Designing a nanobody against a DUF2606 domain-containing protein from Laceyella

The target is a DUF2606 domain-containing protein from Laceyella: MRILAGILACFILAGCAHEESKQPKLSPVTIRVLDQEGKPVSRIAVGIEAVIPEEERDSVGAIPKAGLTNENGEIKDQLVPGKKYIIQLGSKKKEVVITDKPMIVELTK

The starting nanobody, numbered sequentially like the target, is: QLQLVESGGGLVQAGGSMRLSCAASRNIRFFAMGWHRQAPGKQRELVAKIFADVTGYADSVKGRFTISRDNTKNTVYLQMNSLKVEDTAVYYCAAVDFSGDAEYWGQGTQVTVSS

The two are predicted to dock like this:
């Protein structure tokens, strides 16, 4: 994603400098899948997709990241604090806003 | 390593239908899959996606395109109906997984819609 200030600086010069020098800090997130008895569910597919703000017209978004839970029923990722994500288990979806502290997000099979 | 090969493209009249196939070299059950397209002089855009039994579509193709998969054949399909000249593009199959943040892409198949 381009920064508007960088674009403005490039209007006159053909060789625009790349202004993106800061990356958002990422926060660790553990997704944990449990059965109805509270037991971890391994090797089940989970998808993670960032929620696209309503002001962006393309409602399809992106292909979500997808993978299998490990032997502890977990998937670990690094996500952007303050941003909303959809976490998907089969047809079940859970919207979550990631905090700036490590989080556990639980889903029940 | 996942290899993706598209097929089914070609020339079709406006209003017609066409089905694209994306054959995968291994089991795709746990991948999120999608179809992108790139028209001449345009940026590549996602048009359809599928993960498990959930699908999503770009607004420009909703109601006309259907993504599906057959896990027994390791194949993803794009059924395109009511085709328009604006649908002319190279269509690419793509897959994304968690375990490396890897993206896999096919080499593309040309779809040309004539008026």
């Amino acid at each position: 994603m381009r920064i508007l200030a960088g674009i403005l600086a490039c209007f006159i010069l053909a060789g625009c400098a790349h202004e993106e020098s800061k990356q958002p800090k990422l926060s660790p997130v553990t997704i944990r899948v449990l059965d109805q008895e509270g037991k971890p569910v391994s090797r089940i597919a989970v998808g993670i997709e960032a929620v696209i703000p309503e002001e962006e017209r393309d409602s399809v978004g992106a292909i979500p990241k997808a993978g299998l839970t490990n032997e502890n029923g977990e998937i670990k990722d690094q996500l952007v604090p303050g941003k909303k994500y959809i976490i998907q288990l089969g047809s079940k979806k859970k919207e979550v806003v990631i905090t700036d502290k490590p989080m556990i997000v639980e889903l029940t099979k | 390593q996942l290899q993706l090969v598209e097929s089914g493209g070609g020339l079709v009249q406006a209003g017609g239908s066409m089905r694209l196939s994306c054959a995968a070299s291994r089991n795709i059950r746990f991948f999120a899959m999608g179809w992108h397209r790139q028209a001449p002089g345009k940026q590549r855009e996602l048009v359809a996606k599928i993960f498990a039994d959930v699908t999503g579509y770009a607004d420009s193709v909703k109601g006309r395109f259907t993504i599906s998969r057959d896990n027994t054949k390791n194949t993803v399909y794009l059924q395109m109906n009511s085709l328009k000249v604006e649908d002319t593009a190279v269509y690419y199959c793509a897959a994304v997984d968690f375990s490396g943040d890897a993206e896999y892409w096919g080499q593309g198949t040309q779809v040309t819609v004539s008026s």

All structures and binding effects described here are computational estimates, and only experiments could confirm them.

Problem. What does G34F+D53T, in the binder's CDR1 and CDR2, do to the starting design?

Solution. The variant ranks far worse. Binder G34 originally grazes target I63, and binder D53 has no stable partner. After the replacements, the complex cannot be modelled reliably. A phenyl ring may not fit where glycine sits, but the two effects cannot be separated.

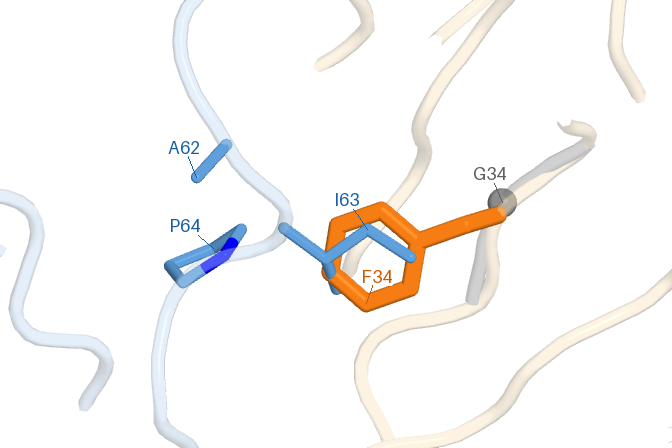
G34F overlaid on the earlier pose, with the old residue gray, the new side chain orange and target A62, I63 and P64 blue. Each close-up shows one of several predicted models, with close polar atoms joined by dashes; the text follows the consensus of the predictions, so the two can differ.

Problem. How does the binder respond to F51M in CDR2?

Solution. The predicted loss is large. Binder F51 lies against target A45, V46, G47, A66 and Q88, with a backbone hydrogen bond to Q88. Methionine yields no dependable binding pose. It too is hydrophobic, so these strands probably call for the flat, rigid shape of a ring.

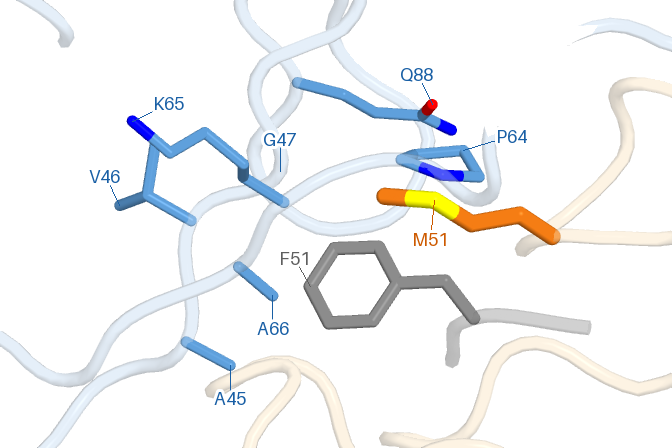
F51M beside target A45, V46, G47, A66 and Q88.

Problem. What follows from V96K in the binder's CDR3?

Solution. The calculation favors it, making this the best design so far. Valine contacts target I63 and K65; lysine keeps both and adds P64, although binder V54 loses target Q88. Lysine beside lysine might suggest repulsion, but its long hydrocarbon stem appears useful for packing.

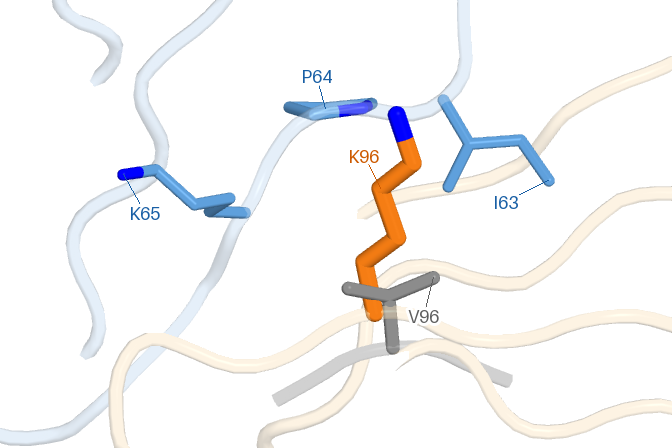
V96K with target I63, P64 and K65.

Problem. With K96 in place, what comes of A32G+Y57I in the binder's CDR1 and CDR2?

Solution. The modelled interface improves, and both replacements are kept. Binder A32 rests on target P64, whereas glycine only brushes I63, P64 and A66. Binder position 57 skims target S59 and V60 either way. Elsewhere, binder K96 gains a backbone-to-backbone hydrogen bond with target A66, and binder V54 and A58 settle against target Q88 and V60, respectively. Removing a methyl group may allow a closer fit, though neither replacement can be credited alone.

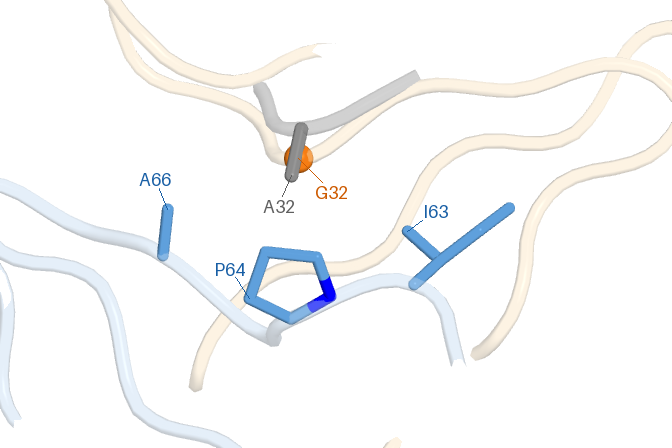
A32G near target I63, P64 and A66.

Problem. What happens when the same CDR1 position undergoes G32W?

Solution. The calculation strongly disfavors it. Glycine's light contact with target I63, P64 and A66 gives way to a complex with no trustworthy arrangement. There is probably too little room for an indole ring.

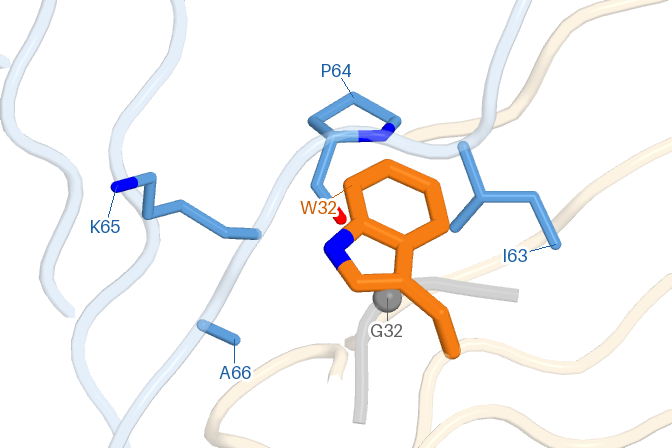
G32W with target I63, P64, K65 and A66.

Problem. Where does D101W, in the binder's CDR3, leave the design?

Solution. It ranks worse. Binder D101 forms a salt bridge with target K65 in the starting design, but has no lasting contact in the best design so far, and tryptophan finds none. Binder V54 gains target S91, while binder K96 loses its backbone bond to target A66, so the cost may be indirect.

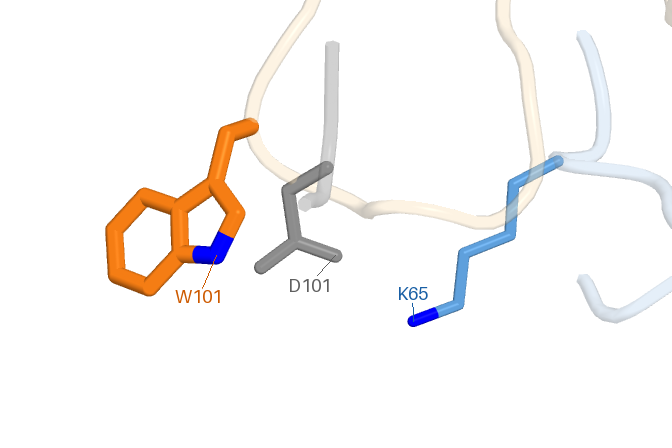
D101W and target K65.

Problem. What should we expect of V54S in the binder's CDR2?

Solution. It is expected to help and is carried forward. Valine leans on target Q88 and K93, whereas serine hydrogen-bonds to K93. A small hydroxyl group plausibly suits these polar neighbours better than a branched hydrocarbon does.

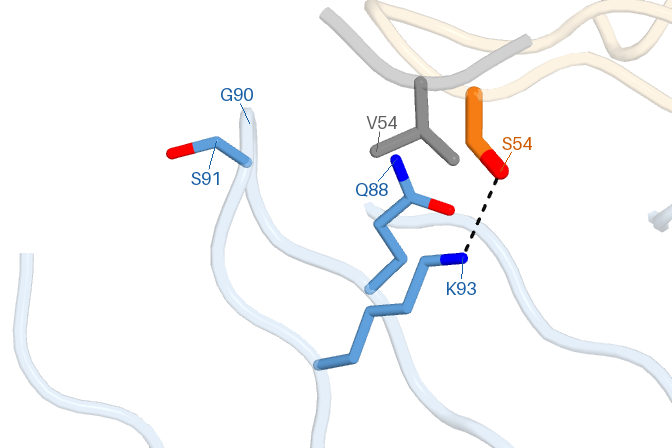
V54S among target Q88, G90, S91 and K93.

Problem. I57Y+K96V restores the binder's starting residues at a CDR2 and a CDR3 position. How does it fare?

Solution. The modelled interface deteriorates, so I57 and K96 stay. Either residue at binder position 57 merely grazes target V60. Binder V96 retains packing against target I63 and K65, but lacks lysine's contact with P64 and its hydrogen bonds to the I63 and A66 backbones. That points to K96V, although the pair does not isolate it.

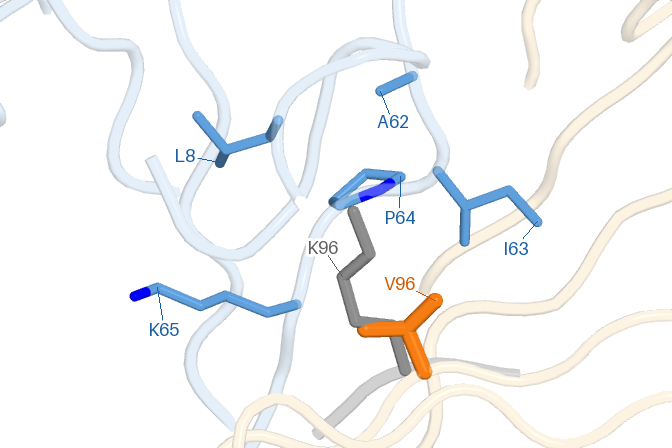
K96V with target A62, I63, P64 and K65.

Problem. What is the effect of K49H in the binder's CDR2?

Solution. It brings a predicted loss. Binder K49 forms a salt bridge with target E49 and hydrogen-bonds to the backbone of target V60 and A62. Histidine preserves those backbone bonds and the nearby packing, but not the salt bridge. Shorter and usually neutral, it seems a poor partner for the glutamate, and new hydrogen bonds from binder D59 and K62 to target S59 do not compensate.

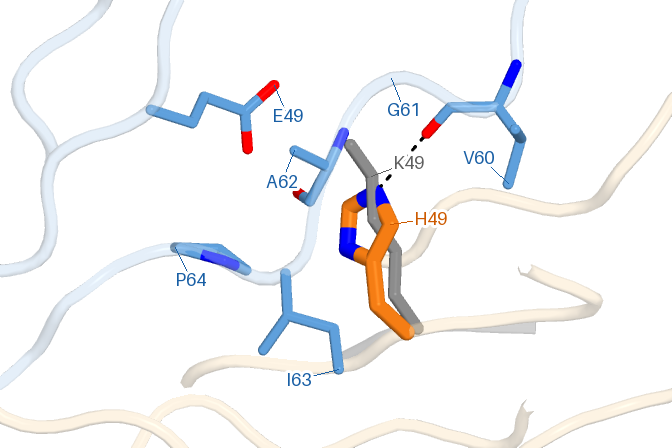
K49H beside target E49 and the stretch from V60 to P64.

Problem. How does the calculation treat F30T+F51R, in the binder's CDR1 and CDR2?

Solution. The pair is heavily disfavored. Beforehand, binder F30 contacts target L68, and binder F51 covers target A45, V46, G47, A66 and Q88. Afterwards, the nanobody cannot be placed with confidence. Given F51M, losing the ring at 51 may be enough, which leaves the role of F30T unknown.

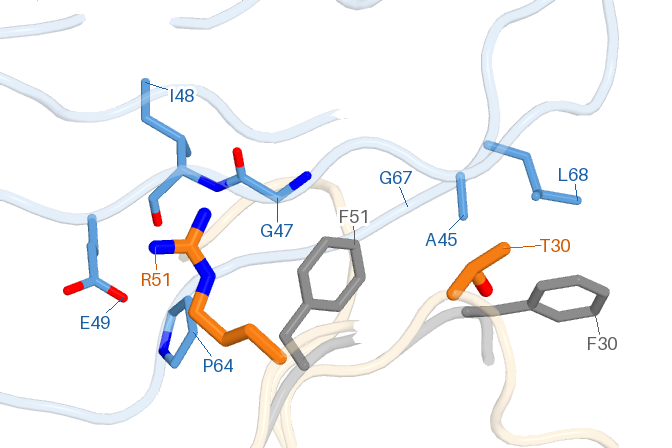
F30T+F51R superimposed on the earlier pose, with target A45, G47, E49, P64 and L68.

Problem. What about F51K+S54L, both in the binder's CDR2?

Solution. This variant ranks much worse. It removes the ring covering the target's strands and the hydroxyl bonded to target K93, and no reliable complex emerges. Either replacement could contribute: one brings charge to a largely nonpolar patch, and the other puts hydrocarbon among polar residues.

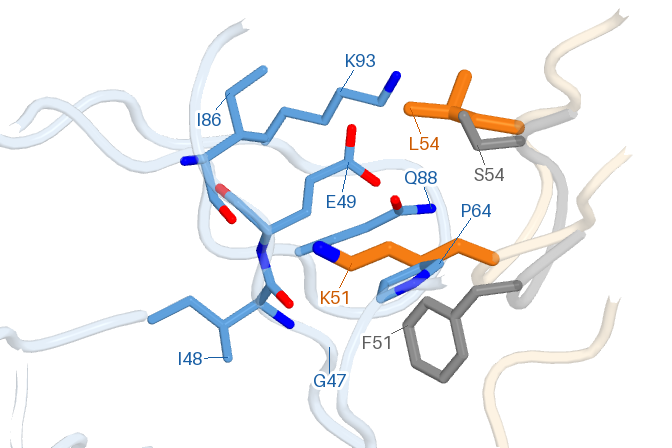
F51K+S54L placed on the earlier pose, with target G47, E49, P64, Q88 and K93.

Problem. What does G32S do in the binder's CDR1?

Solution. It is expected to hurt considerably. Unlike glycine, serine packs against target P64 and hydrogen-bonds to its backbone. Meanwhile, binder K96 loses both its contact with target P64 and its backbone bond to target A66. Even a small side chain here seems able to displace interactions worth more than those it adds.

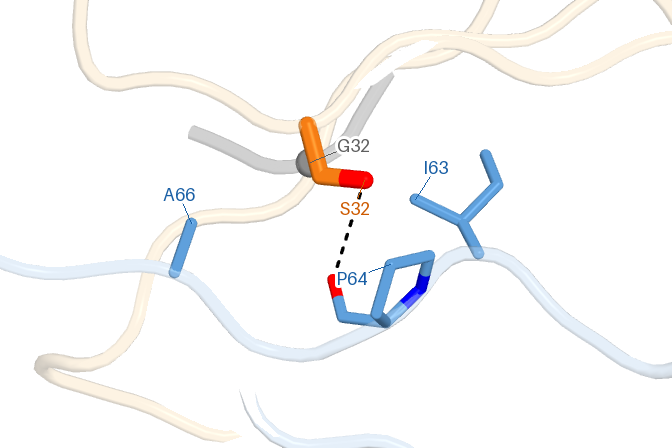
G32S next to target I63, P64 and A66.

Problem. How does D53Y, in the binder's CDR2, compare with the best design so far?

Solution. It ranks about the same and is not adopted. Aspartate lightly touches target Q88 and S91, while tyrosine lies against target G90 and S91. Extra packing on this loop brings no evident predicted benefit.

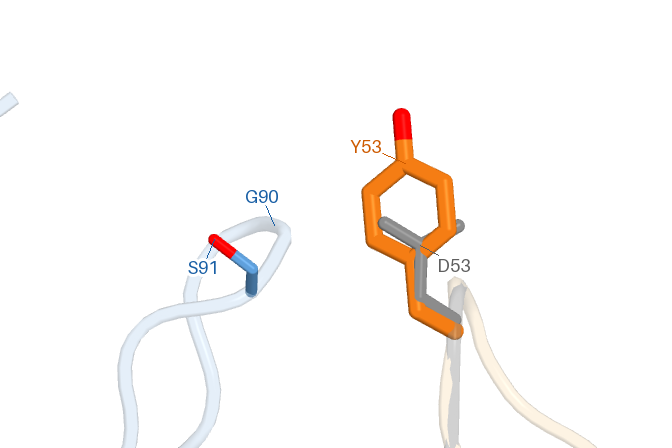
D53Y beside target G90 and S91.

Problem. What results from R29E+E103Y, in the binder's CDR1 and CDR3?

Solution. There is a predicted gain, and both replacements are retained. Binder position 29 only brushes target A45 with either charge. Binder E103 has no regular partner, but tyrosine reaches target I63, and binder D53 also gains a hydrogen bond to target Q88. Covering isoleucine with an aromatic ring is a plausible explanation, though neither replacement is tested alone.

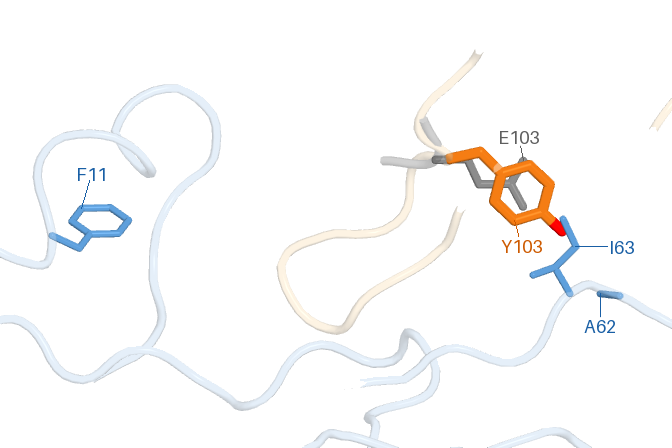
E103Y with target F11, A62 and I63.

Problem. How does the design take F98E in the binder's CDR3?

Solution. The modelled interface deteriorates sharply. Binder F98 nestles against target I48, K65, A66, G67, I75 and D77, whereas glutamate only skims K65, A66 and G67. Binder H36, K49 and A52 also lose packing contacts. A carboxylate is probably ill suited to a site lined by isoleucines and an aspartate.

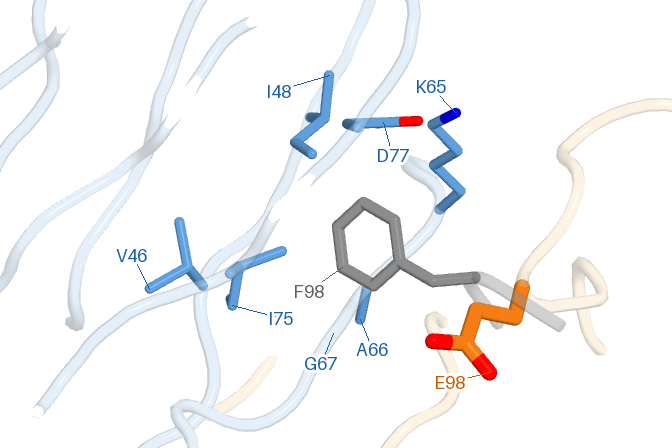
F98E amid target I48, K65, A66, G67, I75 and D77.

Problem. What does the calculation make of F51N in the binder's CDR2?

Solution. It is disfavored. Phenylalanine spans target A45, V46, G47, P64, A66 and Q88, but asparagine keeps only P64, and neighbouring binder A52 and D53 lose contacts too. Again the broad ring seems to matter. The contacts do not explain why this loss is milder than that of F51M in the starting design.

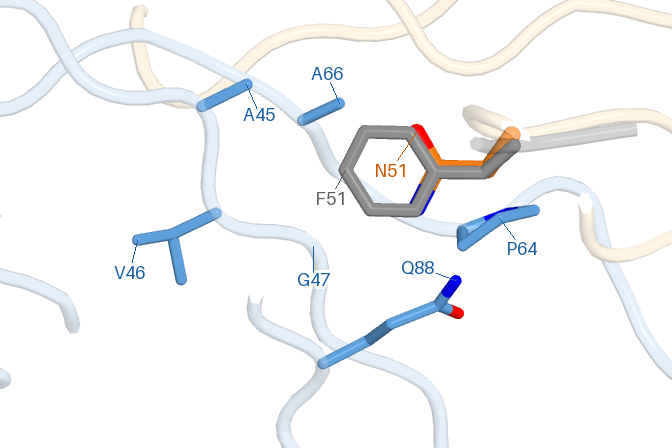
F51N with target A45, V46, G47, P64, A66 and Q88.

Problem. What happens with F30Y+G32F, both in the binder's CDR1?

Solution. The variant ranks far worse. Binder Y30 keeps target L68 but lacks the backbone bond that F30 makes to target G67. Binder F32 presses on target G47 and P64, where glycine had only faint contacts nearby. Despite some gains elsewhere, binder H36 and L46 lose target I63 and A62, respectively, and binder K49 loses its hydrogen bond to target V60. Bulk at 32 may shift the interface, though F30Y could share the cost.

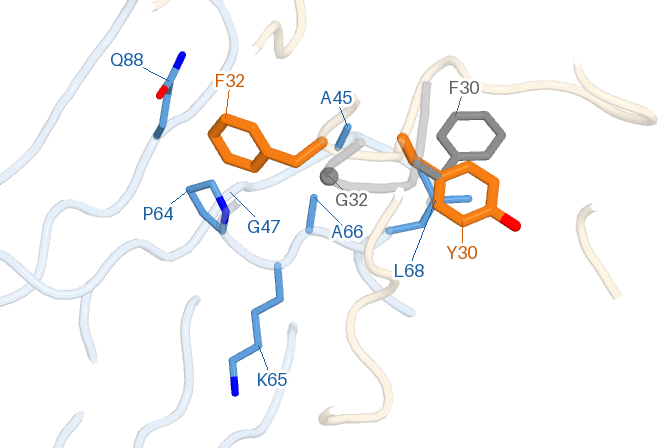
F30Y+G32F near target A45, G47, P64, A66 and L68.

Problem. G32A+K96V returns a CDR1 and a CDR3 position of the binder to their starting residues. What is the outcome?

Solution. A large loss is predicted. Alanine packs against target P64, which glycine only grazes, while valine gives up lysine's P64 contact and backbone bond to target A66. Binder F98 picks up a backbone bond to A66, but binder K49 loses target P64, and binder D53 loses target Q88 and S91. This pair alone cannot apportion the effect.

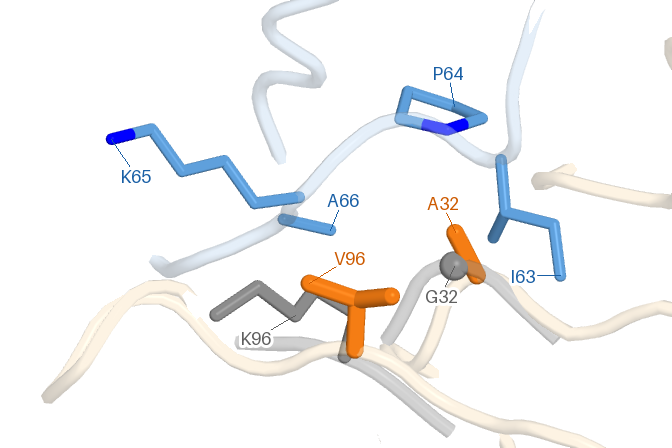
G32A+K96V with target I63, P64, K65 and A66.

Problem. What does K96V do by itself in the binder's CDR3?

Solution. It is strongly disfavored, so lysine stays. Valine again holds target I63 and K65 without the P64 contact or A66 bond, and binder K49 and D53 suffer the same losses. New contacts from binder F30, D59 and F98 do not make up for this. K96V is thus sufficient for a large predicted loss without G32A. Since the A66 bond joins two backbones, lysine presumably supports it by influencing how CDR3 sits.

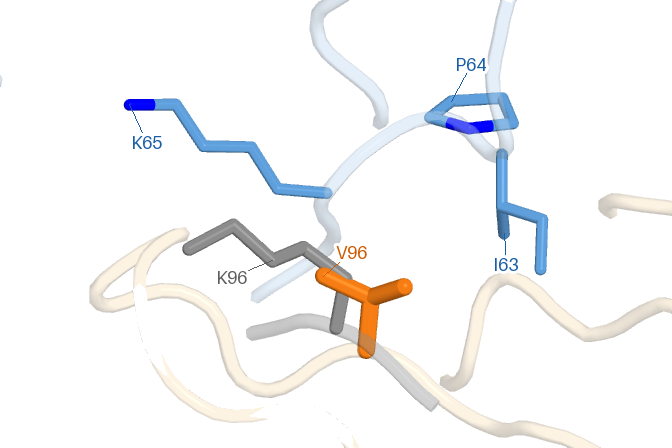
K96V beside target I63, P64 and K65.

The best design overall carries R29E+A32G+V54S+Y57I+V96K+E103Y. It ranks far better than the start and has a confidently predicted interface. Its sequence is: QLQLVESGGGLVQAGGSMRLSCAASRNIEFFGMGWHRQAPGKQRELVAKIFADSTGIADSVKGRFTISRDNTKNTVYLQMNSLKVEDTAVYYCAAKDFSGDAYYWGQGTQVTVSS

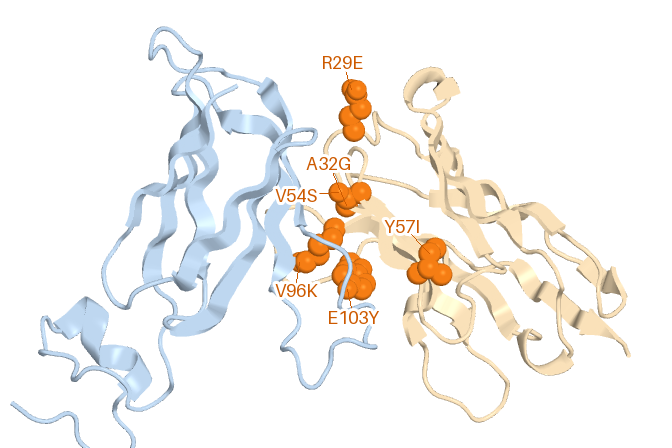
The final complex, with the target pale blue, the binder pale orange and side chains that differ from the start as orange spheres.

What, then, does this target want from a binder? The predictions favor phenylalanine at binder positions 51 and 98, the first covering target A45 to G47 and the second lying against target I48 and I75. They favor lysine at binder 49, to pair with target E49, and at binder 96, to run along target I63 to K65 while its backbone bonds to A66.

Around this core, the favored design has glycine at binder 32 and a small polar serine at 54, hydrogen-bonded to target Q88 and K93. Binder F30 covers target L68, and binder H36, L46 and Y103 gather around target I63. The individual worth of binder E29, I57 and Y103 remains uncertain, because each arrives with another replacement.

The calculations argue against giving up the ring at binder 51 or 98, exchanging the lysine at 49 or 96 for the shorter residues tried, placing serine or a bulky ring at 32, or putting tryptophan at 101. They also suggest judging any new contact by what it displaces elsewhere in the interface.